Shaping a minibinder against interleukin-22

An exposed phenylalanine marks this site on human interleukin-22, a cytokine that acts on epithelial tissues. Its ring lies among acidic side chains, while a neighbouring helix presents a proline and a pair of arginines. The binder is a 70-residue miniprotein.

Target sequence: APISSHCRLDKSNFQQPYITNRTFMLAKEASLADNNTDVRLIGEKLFHGVSMSERCYLMKQVLNFTLEEVLFPQSDRFQPYMQEVVPFLARLSNRLSTCHIEGDDLHIQRNVQKLKDTVKKLGESGEIKAIGELDLLFMSLRNACI

Starting binder: SKSVEELKSELKRILKVLIRNSKKGSKREKFYKNTLKHVDNMSRELVILQIDAFEEFMEVHPEFAKGLDQ

Folding the sequences together gives this model.
């Protein structure tokens, strides 16, 4: 099995009530604008075939995609929450910069690509959906990377 | 201790370096340019958070810090 290296986040990152609440409020605001309620980006299909030890590396990929392809283009939306949440998530990404997996990660890349494809197919609506799932992103990062 | 105006000036300097080192036309460049437009309206706490996040990013990605001391 692949061995992930430095794929950890200190639990204190997830024990900050203010930014946790702002992240969940951002997700709530975006979910109210989401017209694709039958679609789920962060769900069982994303984790299919991904071992527990690989999940943080998987979530690093999802986090980086979300920052660069969703949050950066939408950074003027959903204020005041967005301006506080983006730097918080960016810091998590920075802290996972040394998170690597040794060996074959094709199964992980395929799962992440399916998520990317879904977002891109939906255009701006896919970006809004991804923002609406930031609460799931937060919880999945916590569960996988602590 | 640094005033909020000194912190905003520092954040603007960092953002200009990040913009210069970003691929022209990229979503990252757009994000930094948008952030730069809003610095003057940020709270002290947000300015500090942004500085900390960008400095950590540049530590990890030193190519984005090219020219920071200039």
């Amino acid at each position: 099995a692949p061995i992930s290296s430095h794929c950890r986040l200190d639990k204190s990152n997830f024990q900050q009530p203010y930014i946790t609440n702002r992240t969940f409020m951002l997700a709530k605001e975006a979910s109210l604008a989401d017209n694709n309620t039958d679609v789920r980006l962060i769900g069982e299909k994303l984790f299919h075939g991904v071992s527990m030890s690989e999940r943080c590396y998987l979530m690093k990929q999802v986090l980086n995609f979300t920052l660069e392809e969703v949050l950066f283009p939408q950074s003027d939306r959903f204020q005041p929450y967005m301006q506080e949440v983006v730097p918080f998530l960016a810091r998590l990404s920075n802290r996972l910069s040394t998170c690597h997996i040794e060996g074959d990660d094709l199964h992980i890349q395929r799962n992440v690509q399916k998520l990317k494809d879904t977002v891109k197919k939906l255009g701006e609506s896919g970006e809004i959906k991804a923002i609406g799932e930031l609460d799931l992103l937060f919880m999945s990062l916590r569960n996988a990377c602590i | 201790s640094k005033s909020v105006e000194e912190l905003k000036s520092e954040l603007k300097r960092i953002l200009k370096v990040l913009i210069r080192n970003s691929k022209k036309g990229s979503k990252r460049e757009k994000f930094y340019k948008n952030t730069l437009k809003h610095v003057d309206n940020m709270s002290r706490e947000l300015v500090i958070l942004q500085i900390d996040a960008f400095e950590e990013f540049m530590e990890v990605h030193p190519e984005f810090a090219k020219g920071l001391d200039q």

All structures and effects on binding here are a prediction model's plausible guesses, and none is measured.

In the starting binder, helix 2 lays Phe31 against that phenylalanine, target Phe72, while Lys27 and Arg28 pair with target Glu69 and Glu68. Helix 3 crosses target Pro87 and brings Glu56 to target Arg91 and Arg95. Each step alters the working design, meaning the best so far. Below, residues numbered up to 60 are the binder's, and higher numbers are the target's.

The first step is Leu49→Gln in helix 3, where the leucine rests on target Pro87. The predicted consequence for complex formation is probably a loss, and leucine stays. Glutamine only grazes the proline, and although contacts form elsewhere, His38 loses its hydrogen bond to target Asp76. A polar amide is presumably a poorer cover for the nonpolar proline ring.

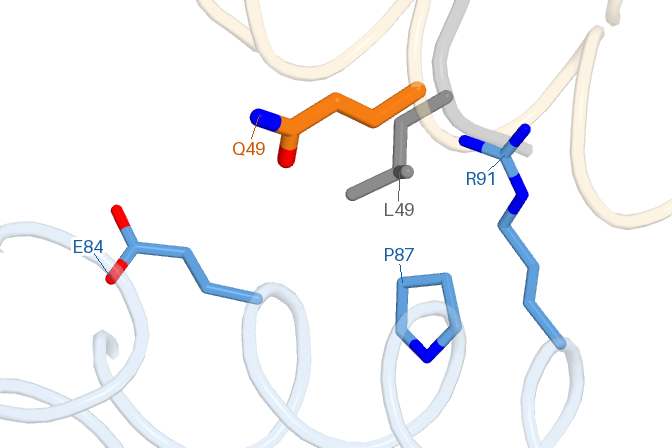
Leu49→Gln near target Glu84, Pro87 and Arg91, with the old side chain gray, the new one orange and target residues blue. Only one of the repeated predictions is pictured each time, with dashes for its possible hydrogen bonds; the text counts only contacts that most of the models share.

The second step combines Lys27→Trp, Leu49→Tyr and Glu56→Gln. Lys27 pairs with target Glu69 and touches Pro73, Leu49 covers Pro87, and Glu56 bridges Arg91 and Arg95 while touching Asn94. Predicted binding is severely impaired, and the changes are dropped. The binder cannot be placed reliably, so its new contacts are unknown. Removing complementary charges from both helices while adding bulky rings could explain this, but no single change can be blamed.

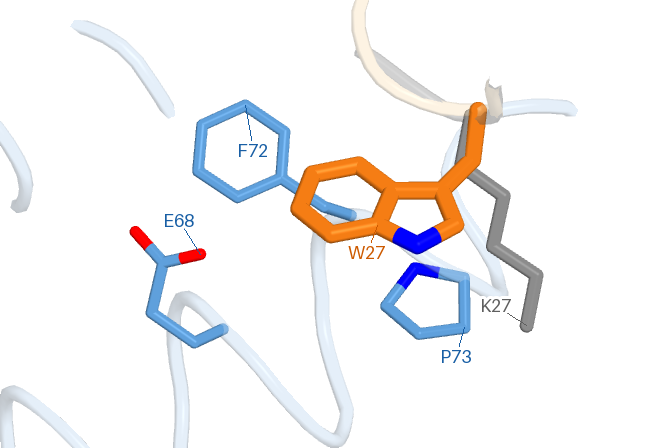
Lys27→Trp near target Glu68, Phe72 and Pro73, with the old binder laid onto the new pose.

The third step joins Lys27→Trp with Phe31→Ile and Phe57→Leu. Lys27 is the partner of target Glu69, Phe31 nestles among Phe72, Ser75 and Val86, and Phe57 in helix 3 just brushes Asn94. The set is likely very detrimental to binding and is discarded. Again no trustworthy arrangement emerges. The lost charge may matter, as may replacing a broad ring with a smaller, branched side chain.

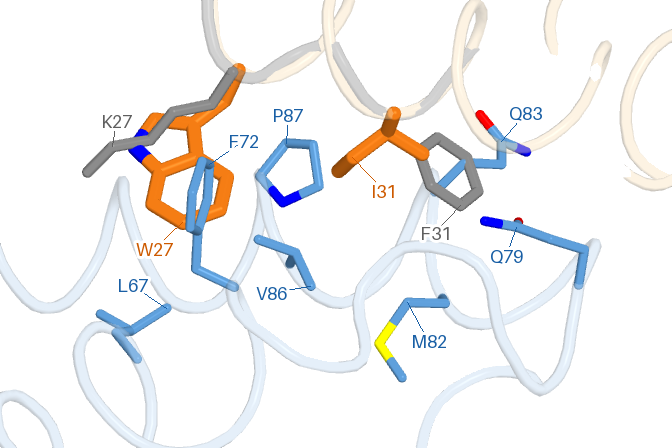
Phe31→Ile and Lys27→Trp with target residues including Phe72, Gln83 and Val86, the old binder laid onto the new pose.

The fourth step makes Asp52→Lys, Ala53→Ser and Glu56→Gln, all in helix 3. Asp52 skims target Arg91, Ala53 sits against Pro87 and Arg91 with a backbone hydrogen bond to Asn94, and Glu56 pairs with the arginines. Modelled engagement wanes sharply, so none is kept. With no dependable structure to read, one inference is that a more positive helix suits the arginines badly, though the serine could also contribute.

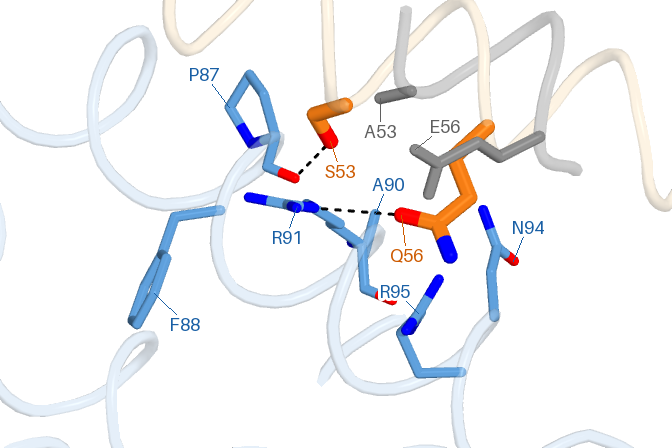
Ala53→Ser and Glu56→Gln with target residues including Pro87, Arg91, Asn94 and Arg95.

The fifth step is Lys30→Gln in helix 2, where the lysine scarcely reaches target Pro73. The computed consequence is a slight gain, and Gln30 enters the working design. It has no lasting contact with the target at this stage, so contacts do not explain the result.

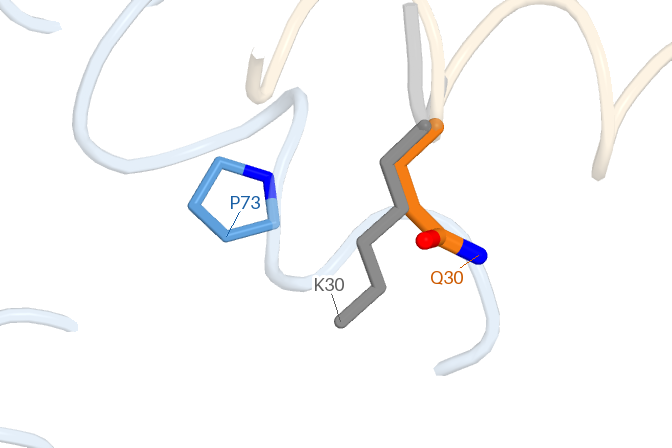
Lys30→Gln beside target Pro73.

The sixth step brings Phe31→Tyr, Asn34→Ser and Ser43→Thr. In helix 2, Phe31 lies against target Phe72, Ser75 and Val86, and Asn34 hydrogen-bonds to Ser75 and Asp76. Ser43, in a loop, has no regular target partner. Predicted binding is improved, and all three changes are carried forward. Tyr31 keeps the same neighbours, Ser34 bonds to Asp76, and Thr43 remains unengaged, while Gln30 now bonds to the backbone of target Pro73. A ring with a hydroxyl may suit this partly polar patch, but the credit belongs to the set.

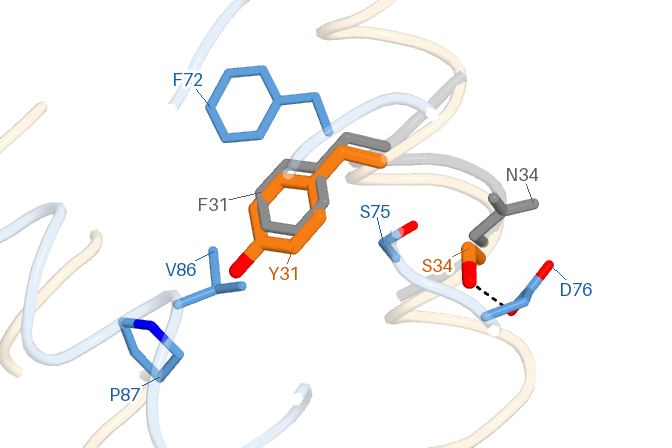
Phe31→Tyr and Asn34→Ser with target Phe72, Ser75, Asp76, Val86 and Pro87.

The seventh step, His38→Phe, replaces a helix 2 residue that hydrogen-bonds to target Asp76. It is likely about neutral for binding, and histidine stays. The phenylalanine leans on target Gln79, and Ser34 adds a bond to Ser75. These contacts perhaps offset the lost one.

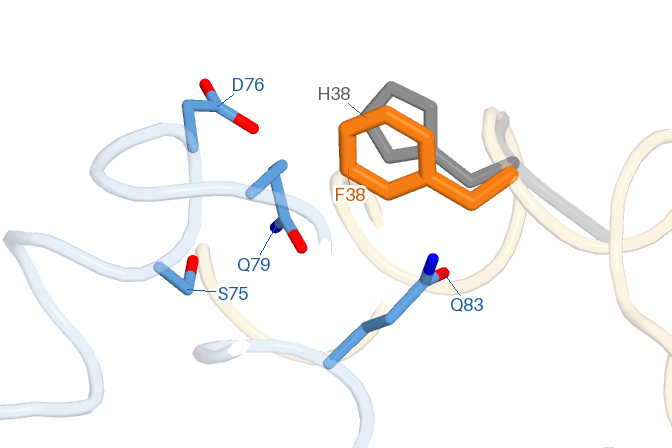
His38→Phe with target Ser75, Asp76, Gln79 and Gln83.

The eighth step is Asp52→Asn, at the fringe of target Arg91. Modelled engagement persists essentially unchanged, and aspartate is retained. Asparagine touches the arginine just as lightly, which suggests that the charge at this position contributes little.

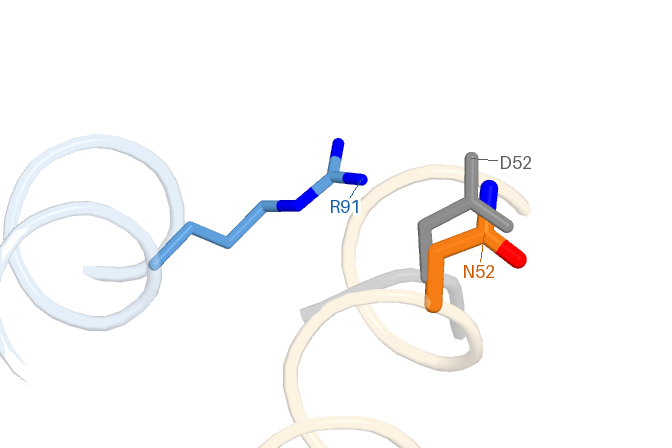
Asp52→Asn beside target Arg91.

The ninth step, Glu56→Asp, shortens the acid that bridges target Arg91 and Arg95. The prediction for complex formation is a loss, so glutamate stays. Asp56 holds Arg91 and touches Asn94 but no longer pairs with Arg95, and Ala53 loses its packing against Pro87 and Arg91. New contacts, including a salt bridge from Asp52 to Arg91, do not compensate. Glutamate's extra methylene seems to provide the reach to span both arginines with the helix well seated.

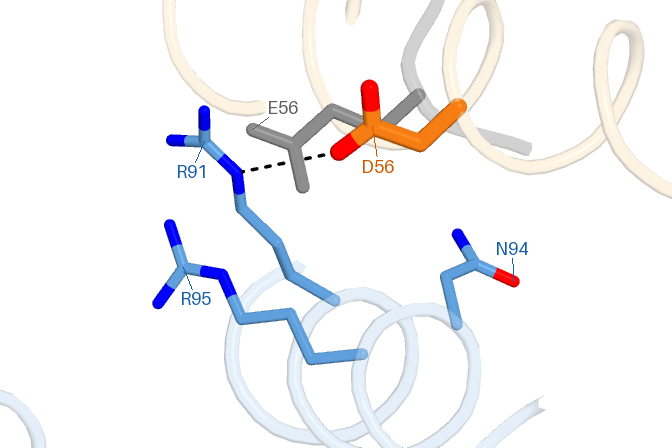
Glu56→Asp with target Arg91, Asn94 and Arg95.

The tenth step combines Tyr31→Phe, Leu49→Met and Asp52→Glu. Tyr31 occupies the target's Phe72 patch, Leu49 covers Pro87, and Asp52 grazes Arg91. Predicted binding is greatly impaired, and the working design stands. Phe31 keeps the ring's neighbours, Met49 moves to target Phe88, and Glu52 forms a salt bridge with Arg91. Contacts shift along both helices, with Gln30 releasing target Pro73 and Leu46 leaving Gln83. The binder may sit less well as a whole, though this step cannot say which change is responsible.

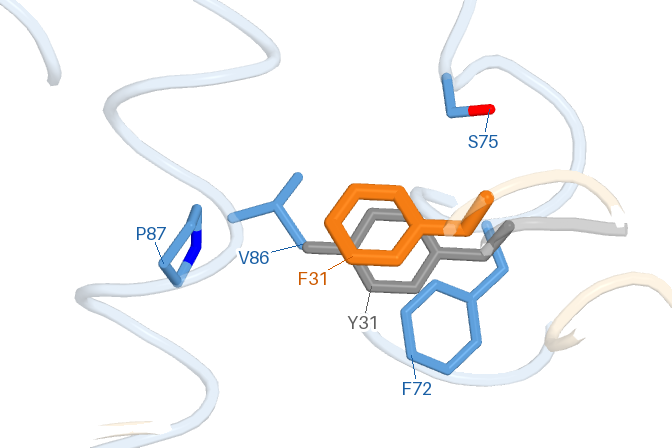
Tyr31→Phe with target Phe72, Ser75, Val86 and Pro87.

The eleventh step takes Asp52→Glu alone, again starting from a glancing contact with target Arg91. It is likely neutral for binding and is not adopted. The salt bridge forms but brings no clear benefit, perhaps because exposed charges are already well served by water. The previous loss therefore points toward Tyr31→Phe, Leu49→Met or an effect of the combination.

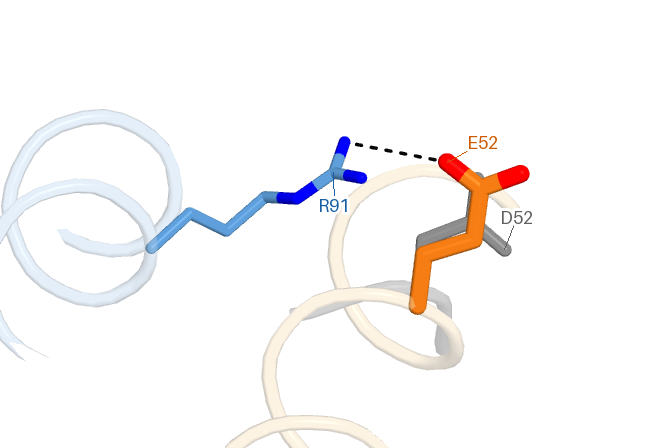
Asp52→Glu beside target Arg91.

The twelfth step is Gln50→His in helix 3, where glutamine lies against target Pro87. Modelled engagement strengthens, and His50 joins the working design. It keeps the proline contact and hydrogen-bonds to the backbone of target Gln83. A flat, less flexible ring may fit this surface better. The bond alone is a doubtful explanation, since Gln50 also makes it in the first and tenth steps.

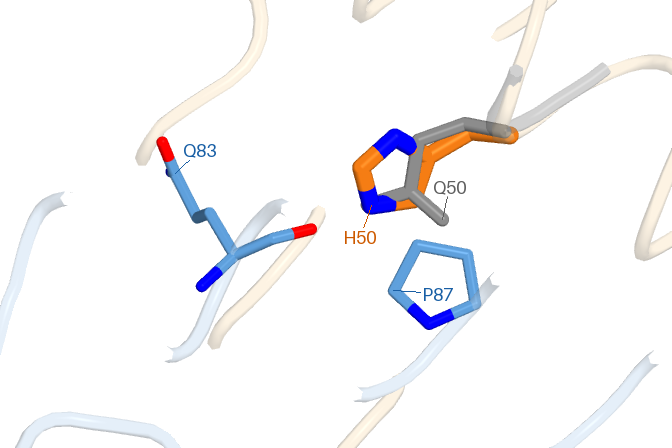
Gln50→His with target Gln83 and Pro87.

The thirteenth step is Ser34→Tyr, replacing a small side chain bonded to target Asp76. Predicted binding is slightly improved, and the change is kept. Tyrosine spreads over target Ser75 and Asp76 and hydrogen-bonds to Gln79. In helix 3, Glu56 replaces Phe57 against target Asn94, Leu49 leaves Glu84, and His50 loses its bond to Gln83. Broader coverage plausibly helps, with those losses limiting the benefit.

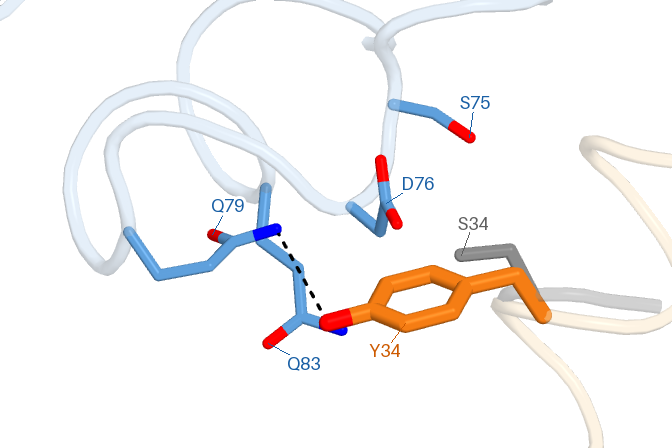
Ser34→Tyr with target Ser75, Asp76, Gln79 and Gln83.

The fourteenth step is His50→Tyr, where histidine now rests on target Gln83 and Pro87. The computed consequence is no real difference, so histidine stays. Tyrosine keeps both contacts and restores the backbone bond to Gln83, while loop residue Met42 loses contact with that glutamine. Either ring appears to serve here.

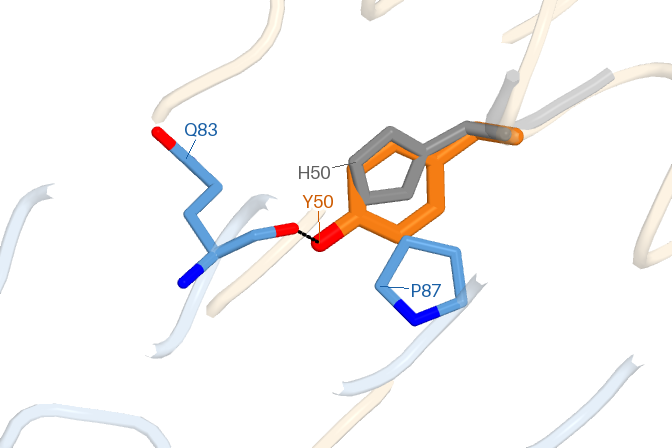
His50→Tyr with target Gln83 and Pro87.

The best design overall comes from the thirteenth step and carries Lys30→Gln, Phe31→Tyr, Asn34→Tyr, Ser43→Thr and Gln50→His. It is predicted to bind far better than the start, with a confidently modelled interface.

Final binder: SKSVEELKSELKRILKVLIRNSKKGSKREQYYKYTLKHVDNMTRELVILHIDAFEEFMEVHPEFAKGLDQ

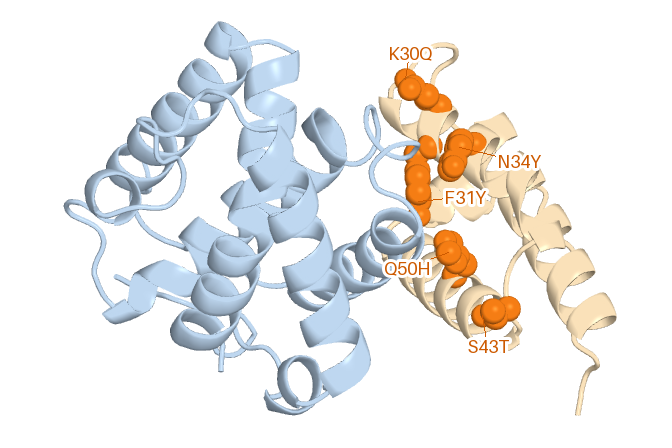
The whole final complex, with the target pale blue, the binder pale orange and side chains that differ from the start as orange spheres.

On helix 2, the predictions favor an aromatic residue at 31 against target Phe72, Ser75 and Val86, with Lys27 and Arg28 facing Glu69 and Glu68. The best design has tyrosine at 31, although none of these three positions is tested alone. Tyrosine at 34, reaching across target Asp76 to Gln79, and glutamine at 30 each add a little.

On helix 3, they favor leucine at 49 and a histidine or tyrosine ring at 50 over target Pro87, and glutamate at 56 to span Arg91 and Arg95. The small Ala53 sits between these regions, and Leu46 and Val60 flank them. Positions 38 and 52 tolerate the single changes tried. The predictions argue against shortening the acid at 56 and probably against a polar amide at 49. They weigh most heavily against combinations that strip away complementary charges or alter the packing residues of both helices at once.